# Side-chain replacements in a minibinder against a Streptomyces DUF6415 protein

The target is a DUF6415 family natural product biosynthesis protein from Streptomyces.

Target sequence: MAATRGDLDTVAELVKRALVPYNRKPDEVDIEVLVERLLDCGILLLTEVVDLDGAAAPLADWHELTSAGPGDGPLARWNYARGLARTLRRMLQLMPAAASR

Its site includes a helical stretch carrying D61, E64 and L65, and another carrying L75, A76, N79, G83 and the arginines R82, R86, R89 and R90. Loops around target Y22 and P74 complete the surface. The binder is a helical protein of 92 residues that meets this site mainly through helices 3 and 4.

Starting binder sequence: SEAEEISDEFIEWLKTQKEFKEGVEVLGDAFEKLMDYLEEIDPGSNVTAKFYKFLKKKDKELEKLLKEEGNKPITDEQINELKKIVKEVIEQ

The predicted pose of the binder on its target:
């Protein structure tokens, strides 16, 4: 129900994986898995951050990105994964447990 | 304006890159630095969605550039297009 420290460590690891240098784009299968996991991270974090100061911007980013969805092809999905990850990173930075790292 | 100044600074930084192929491949990283800066000066901004929705619109152009241009130098036309994109995102 509430995010655990282990859950937050997992989100941070996935975010780091998605935000590697741009030219290290993973294979298509790995991108699809990464996108699915990042979306699951969003489900976990949205309710955790909704009442925190500063959450409006990353929540708006998340909703706009997911409403638009990924484009076709591996580059478009790579960009989508990076957008999701960047937004989750902002959410993590708002959370006391993650910010203390 | 502030948007003009920021986009000019970004373009001047991009011009210091040695090759545009590396510049295009690093473009996502450059946008990340720009987005970090914009979020720092305006924490209420939602620039991430703006930039990535633009990249989605330009997906076919970006794929073509990555496949066809190789190690070609950055053209003035490409630089102007990037500045336009950055400025439009900031001004939204």
């Amino acid at each position: 129900m509430a995010a655990t420290r282990g859950d937050l460590d997992t989100v941070a690891e996935l975010v780091k994986r998605a935000l590697v240098p741009y030219n290290r784009k993973p294979d298509e299968v790995d991108i699809e898995v990464l996108v699915e996991r990042l979306l699951d991270c969003g489900i976990l974090l949205l309710t955790e951050v909704v009442d925190l100061d500063g959450a409006a911007a990353p929540l708006a980013d998340w909703h706009e990105l997911t409403s638009a969805g990924p484009g076709d092809g591996p580059l478009a999905r790579w960009n989508y994964a990076r957008g999701l990850a960047r937004t989750l990173r902002r959410m993590l930075q708002l959370m006391p447990a993650a910010a203390s790292r | 304006s502030e948007a003009e100044e920021i986009s000019d600074e970004f373009i001047e930084w991009l011009k210091t890159q040695k090759e545009f192929k590396e510049g295009v491949e690093v473009l996502g990283d450059a946008f990340e630095k720009l987005m970090d800066y914009l979020e720092e000066i305006d924490p209420g901004s939602n620039v991430t969605a703006k930039f990535y929705k633009f990249l989605k619109k330009k997906d076919k152009e970006l794929e073509k550039l990555l496949k066809e241009e190789g190690n070609k130098p950055i053209t003035d036309e490409q630089i102007n297009e990037l500045k336009k994109i950055v400025k439009e995102v900031i001004e939204q």

All structures and binding outcomes here are computed predictions, not measurements. Each step is compared with the working design, the best one up to that point. Residues below belong to the binder unless marked as the target's.

## Step 1. V86T

What does V86T, in helix 5, do to binding?

Result: Predicted affinity is essentially unchanged. Threonine swaps a methyl group for a hydroxyl, but neither residue keeps a contact with the target. Elsewhere, D59 and L66 stop resting against target A76 and L75 respectively, at no evident cost. V86 stays.

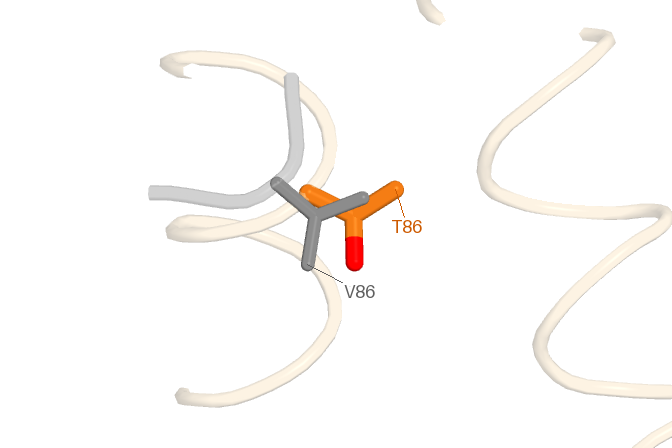
V86T, with no target residue near enough to draw; close-ups show the old side chain in gray, the new in orange and any target residues in blue. Dashes in these pictures mark polar contacts in a single prediction; the text follows the consensus of the predictions, so the two can differ.

## Step 2. N80D

How does the design respond to N80D, also in helix 5?

Result: It is predicted to bind about as well as before. The amide becomes a negatively charged carboxylate, which probably matters little because neither form engages the target. N80 stays.

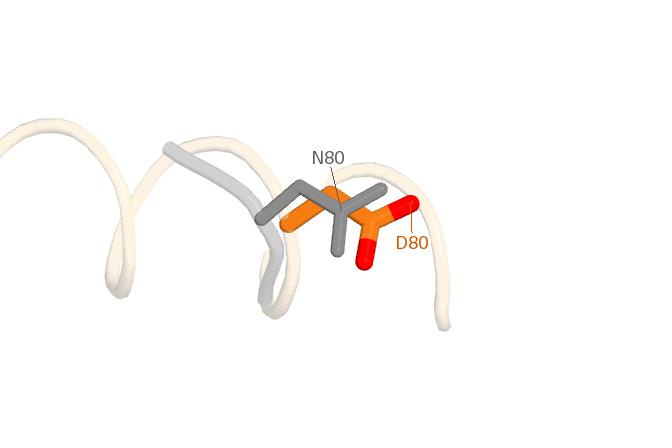
N80D, with no target residue within drawing range.

## Step 3. D29F, E39F and T48S

What follows from D29F and E39F in helix 3, with T48S in helix 4?

Result: Predicted affinity decreases sharply. In the working design, D29 forms a salt bridge with target R82, touches target P21 and hydrogen-bonds to the backbone of target Y22. E39 pairs with target R86 and R90, while T48 lies against target D61, G83 and R86.

The variant cannot be placed reliably on the target. Losing two acids that face arginines is a plausible cause, though the three replacements cannot be separated. None is kept.

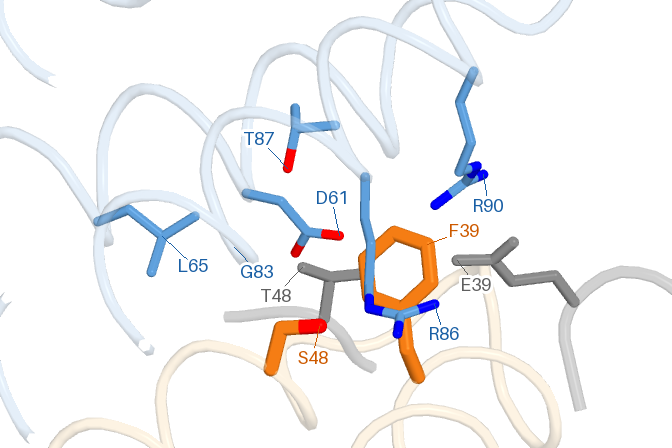
T48S and E39F, with target D61, L65, G83, R86, T87 and R90.

## Step 4. D59R

What happens when D59R reverses a charge in helix 4?

Result: The variant is predicted to bind far worse. D59 sits against target A76 and hydrogen-bonds to its backbone, whereas the arginine variant yields no dependable complex. A short carboxylate can accept a hydrogen bond from a backbone NH. Arginine is a long donor and probably cannot fill that role. D59 stays.

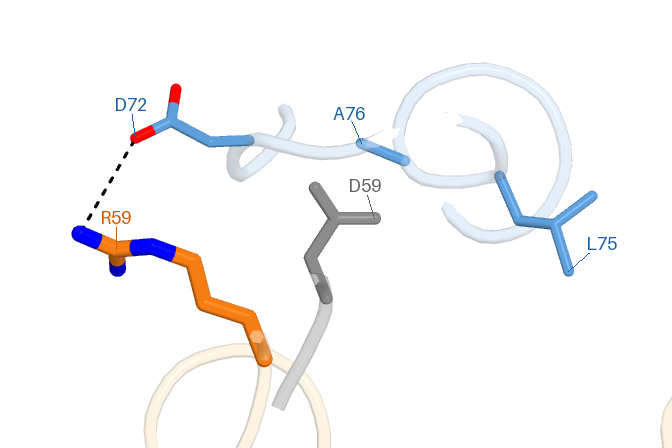
D59R, with target D72, L75 and A76.

## Step 5. M35I, K53L and L55V

How does M35I in helix 3 fare alongside K53L and L55V in helix 4?

Result: The combination underperforms in silico. I35 still leans on target R86 but lacks the backbone hydrogen bond that M35 makes. K53L trades a salt bridge with target E64 for glancing contact with target E64 and A68, and the shorter V55 hardly reaches target N79, which L55 lies against. T48 also loses its hydrogen bond to target R86. These losses may add up, and the set is dropped.

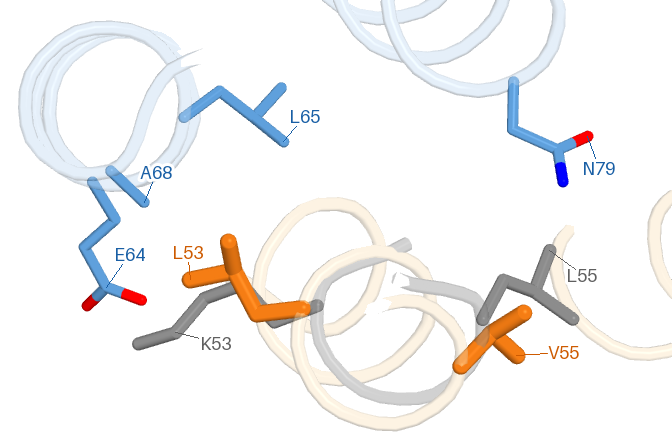
K53L and L55V, with target E64, L65, A68 and N79.

## Step 6. D36Y

What is the effect of D36Y in helix 3?

Result: It is predicted to diminish binding. D36 forms salt bridges with target R86 and R89, while tyrosine finds no lasting partner. The binder shifts, gaining contacts such as M35 against target Y22 but losing the salt bridge from E32 to target R86. The acid appears to help position helix 3 along the arginines, and it is retained.

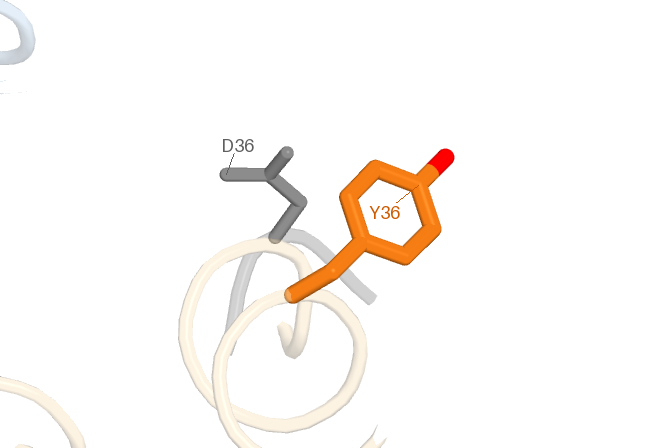
D36Y, with the old binder laid onto the new pose and no target residue near enough to draw.

## Step 7. M35I, E63D and K64E

What does M35I do in company with E63D and K64E in helix 4?

Result: This variant outperforms the working design in silico. Where E63 touches target L75, the shorter D63 meets both target P74 and L75. Nearby, D59 gains contact with target G73 and L75, including a hydrogen bond to the latter's backbone. I35 stays against target R86, although hydrogen bonds to it from positions 35 and 48 disappear. Binder position 64 has no steady contact in either form.

A closer fit around target L75 may explain the gain, but no replacement can be credited alone. All three are carried forward.

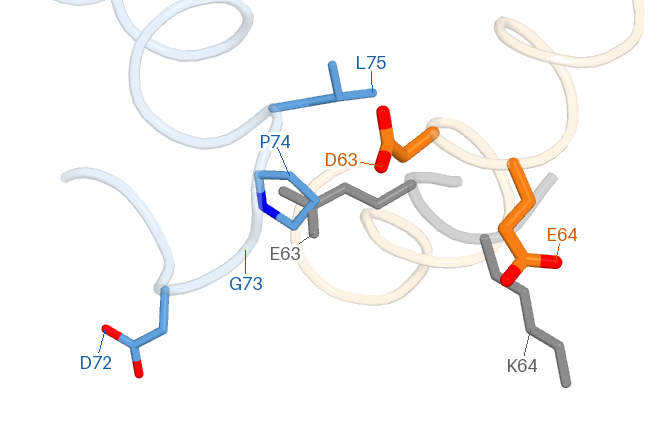
E63D and K64E, with target D72, G73, P74 and L75.

## Step 8. E39Y, S45F and K60I

What comes of E39Y in helix 3, S45F in the following loop and K60I in helix 4?

Result: The predicted effect is negative. Y39 still lies against target R90 but cannot form the salt bridges that E39 makes with target R86 and R90. F45 only grazes the surface, without the hydrogen bond from the S45 backbone to target R90. Position 60 brushes target P74 either way. Aromatic bulk seems a poor substitute for these polar links, and the set is discarded.

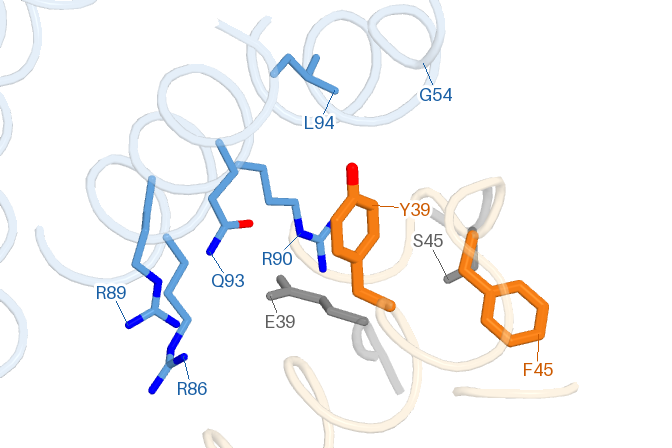
E39Y and S45F, with target G54, R86, R89, R90, Q93 and L94.

## Step 9. A49G and Y52N

How do A49G and Y52N, both in helix 4, affect binding?

Result: Predicted affinity decreases greatly. The Y52 ring spans target L65, N79, R82, G83 and R86, of which asparagine reaches only the first. A49 fits against target D61 and E64, with a backbone hydrogen bond to the former, while glycine scarcely meets target D61. The pair probably buries less surface, and glycine may also loosen the helix. Neither is kept.

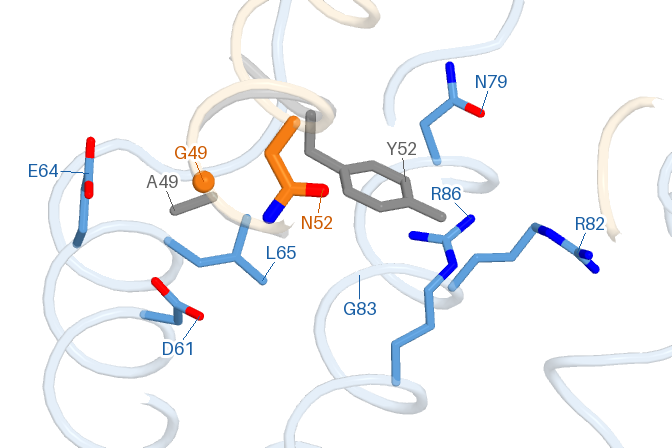
Y52N and A49G, with target D61, E64, L65, N79, R82, G83 and R86.

## Step 10. V86M and E91K

What do V86M and E91K change from their places in helix 5?

Result: Together they are predicted to boost binding. Neither position holds a target contact before or after, so the contacts do not explain the gain. Both replacements join the working design.

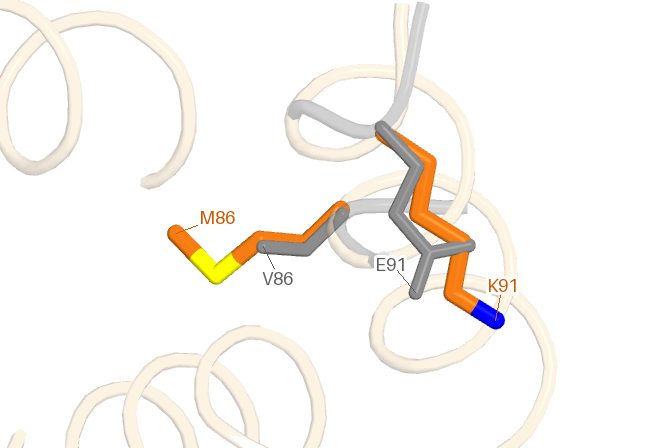
V86M and E91K, with no target residue close enough to appear.

## Step 11. T48S, Y52N and N71Q

What happens with T48S and Y52N in helix 4, plus N71Q in the loop after it?

Result: The variant underperforms by a wide margin in silico. N52 again touches only target L65, giving up the ring's contacts with target N79, R82, G83 and R86. T48S exchanges contact with target D61 for a hydrogen bond to target R86, and position 71 skims target N23 in both forms. D36 and E39 lose their salt bridges to target R86. Y52N, shared with step 9, is a likely contributor but is not isolated. The working design stands.

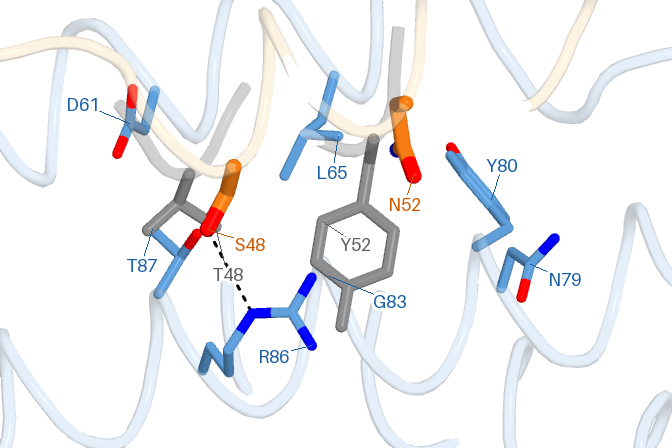
Y52N and T48S, with target D61, L65, N79, Y80, G83, R86 and T87.

## Step 12. S45T

What does S45T do in the loop between helices 3 and 4?

Result: Predicted affinity increases. Serine grazes target A57 and D61, and threonine just as lightly meets target A57 and R90. More changes elsewhere: E39 switches its salt bridge from target R86 to target R90, and D29 gains a hydrogen bond to the backbone of target Y22. Meanwhile, E32 loses its salt bridge to target R86, and L55 eases off target N79. The added methyl group may act indirectly, by adjusting the loop and the seating of helix 3. T45 is carried forward.

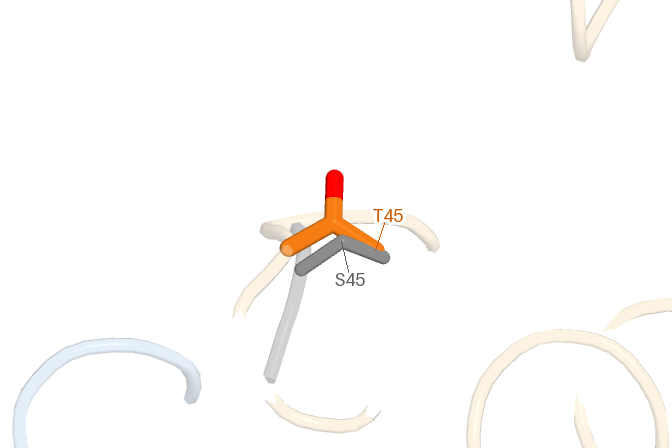
S45T, with no target residue near enough to draw.

## Step 13. I41T, P43G and D63E

How does the design respond to I41T in helix 3, P43G in the adjoining loop and D63E in helix 4?

Result: The predicted effect is strongly negative. Position 41 has no steady target contact in either form. G43 loses the hydrogen bond from the P43 backbone to target R90, while E63, like D63, touches target P74 and L75. T48 loses a backbone hydrogen bond to target D61, and new salt bridges from E32, E39 and K53 evidently do not compensate. Exchanging rigid proline for glycine may loosen the loop, though the other replacements could matter too. All are dropped.

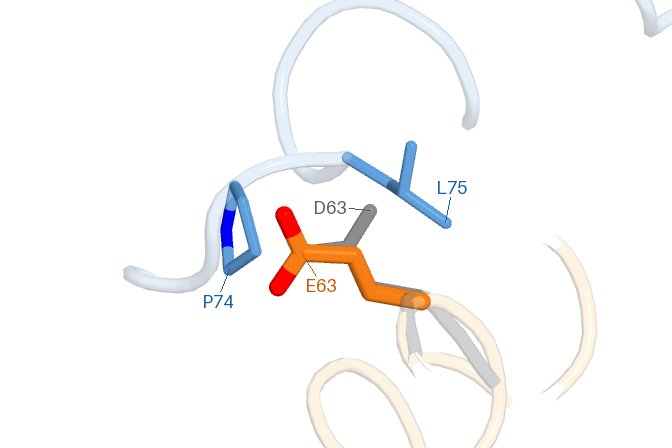
D63E, with target P74 and L75.

## Step 14. I35L, N46D and Y52I

What follows from I35L in helix 3, N46D in the loop and Y52I in helix 4?

Result: The variant is predicted to bind much worse. In the working design, I35 rests on target R86, N46 on target A60, and Y52 on the patch around target G83. No reliable complex emerges for the variant, so its contacts are unknown. Branched isoleucine may fail to cover a surface that suits a flat ring, in line with steps 9 and 11, but it is again one change among several. None is kept.

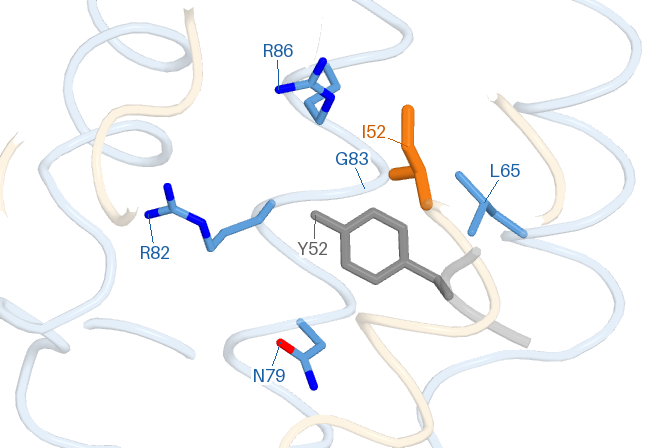
Y52I, with the variant laid onto the earlier design's pose beside target L65, N79, R82, G83 and R86.

## Step 15. D63V

What is the effect of D63V alone, in helix 4?

Result: It is predicted to diminish binding greatly. Valine touches target P74 and L75 just as aspartate does, and E39 even gains a salt bridge to target R86, so the contacts leave the loss unexplained. Nonpolar neighbours on the target do not necessarily call for a nonpolar side chain. D63 stays.

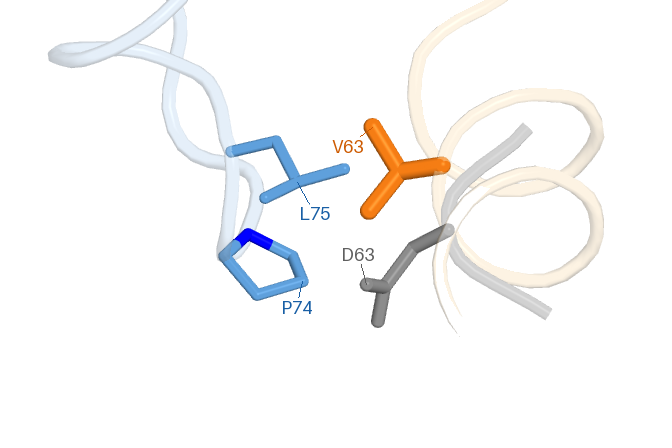
D63V, with target P74 and L75.

## Step 16. E32G, L55G and N71L

What comes of E32G in helix 3, L55G in helix 4 and the loop replacement N71L?

Result: Predicted affinity decreases steeply. In the working design, E32 forms a salt bridge with target R82, L55 lightly meets target N79, and N71 hydrogen-bonds to target N23. The variant has no trustworthy placement. Removing two polar partners while putting glycine into both interface helices could weaken the contacts and the fold alike. The set is discarded.

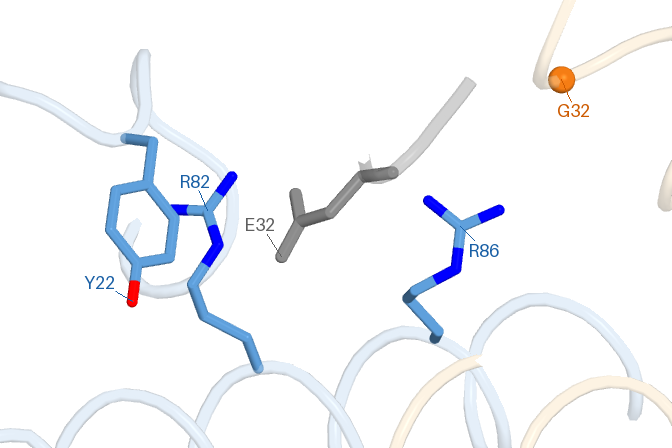
E32G, with the variant laid onto the earlier design's pose beside target Y22, R82 and R86.

## The final design

The best design is the one reached in step 12. It carries M35I, S45T, E63D, K64E, V86M and E91K, has a confidently modelled interface, and is predicted to bind far better than the start.

Final binder sequence: SEAEEISDEFIEWLKTQKEFKEGVEVLGDAFEKLIDYLEEIDPGTNVTAKFYKFLKKKDKELDELLKEEGNKPITDEQINELKKIMKEVIKQ

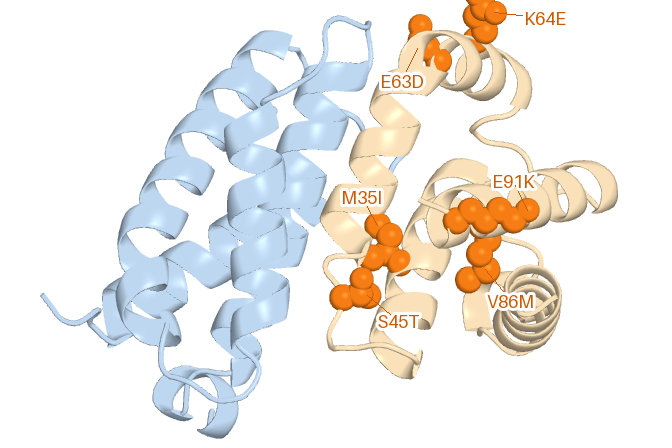
The whole final complex, with the target in pale blue, the binder in pale orange and side chains that differ from the start as orange spheres.

## What this target wants from a binder

The predictions favor an acidic face on helix 3: E32 against target R82, D36 against target R86 and R89, and E39 against target R90, with D29 reaching the backbone of target Y22. Of these, only D36 is tested alone. In the following loop, they favor threonine over serine at 45 and, less certainly, proline at 43.

On helix 4, they favor short acids at 59 and 63, beside target P74, L75 and A76, each supported by a single replacement. Alanine at 49 against target D61 and a broad tyrosine ring at 52 over target G83 also appear to carry the interface, although that evidence comes from combined replacements.

The predictions argue against exchanging the helix 3 acids for aromatics, shrinking Y52, placing arginine at 59 or valine at 63, and introducing glycine into the interface helices or the loop between them.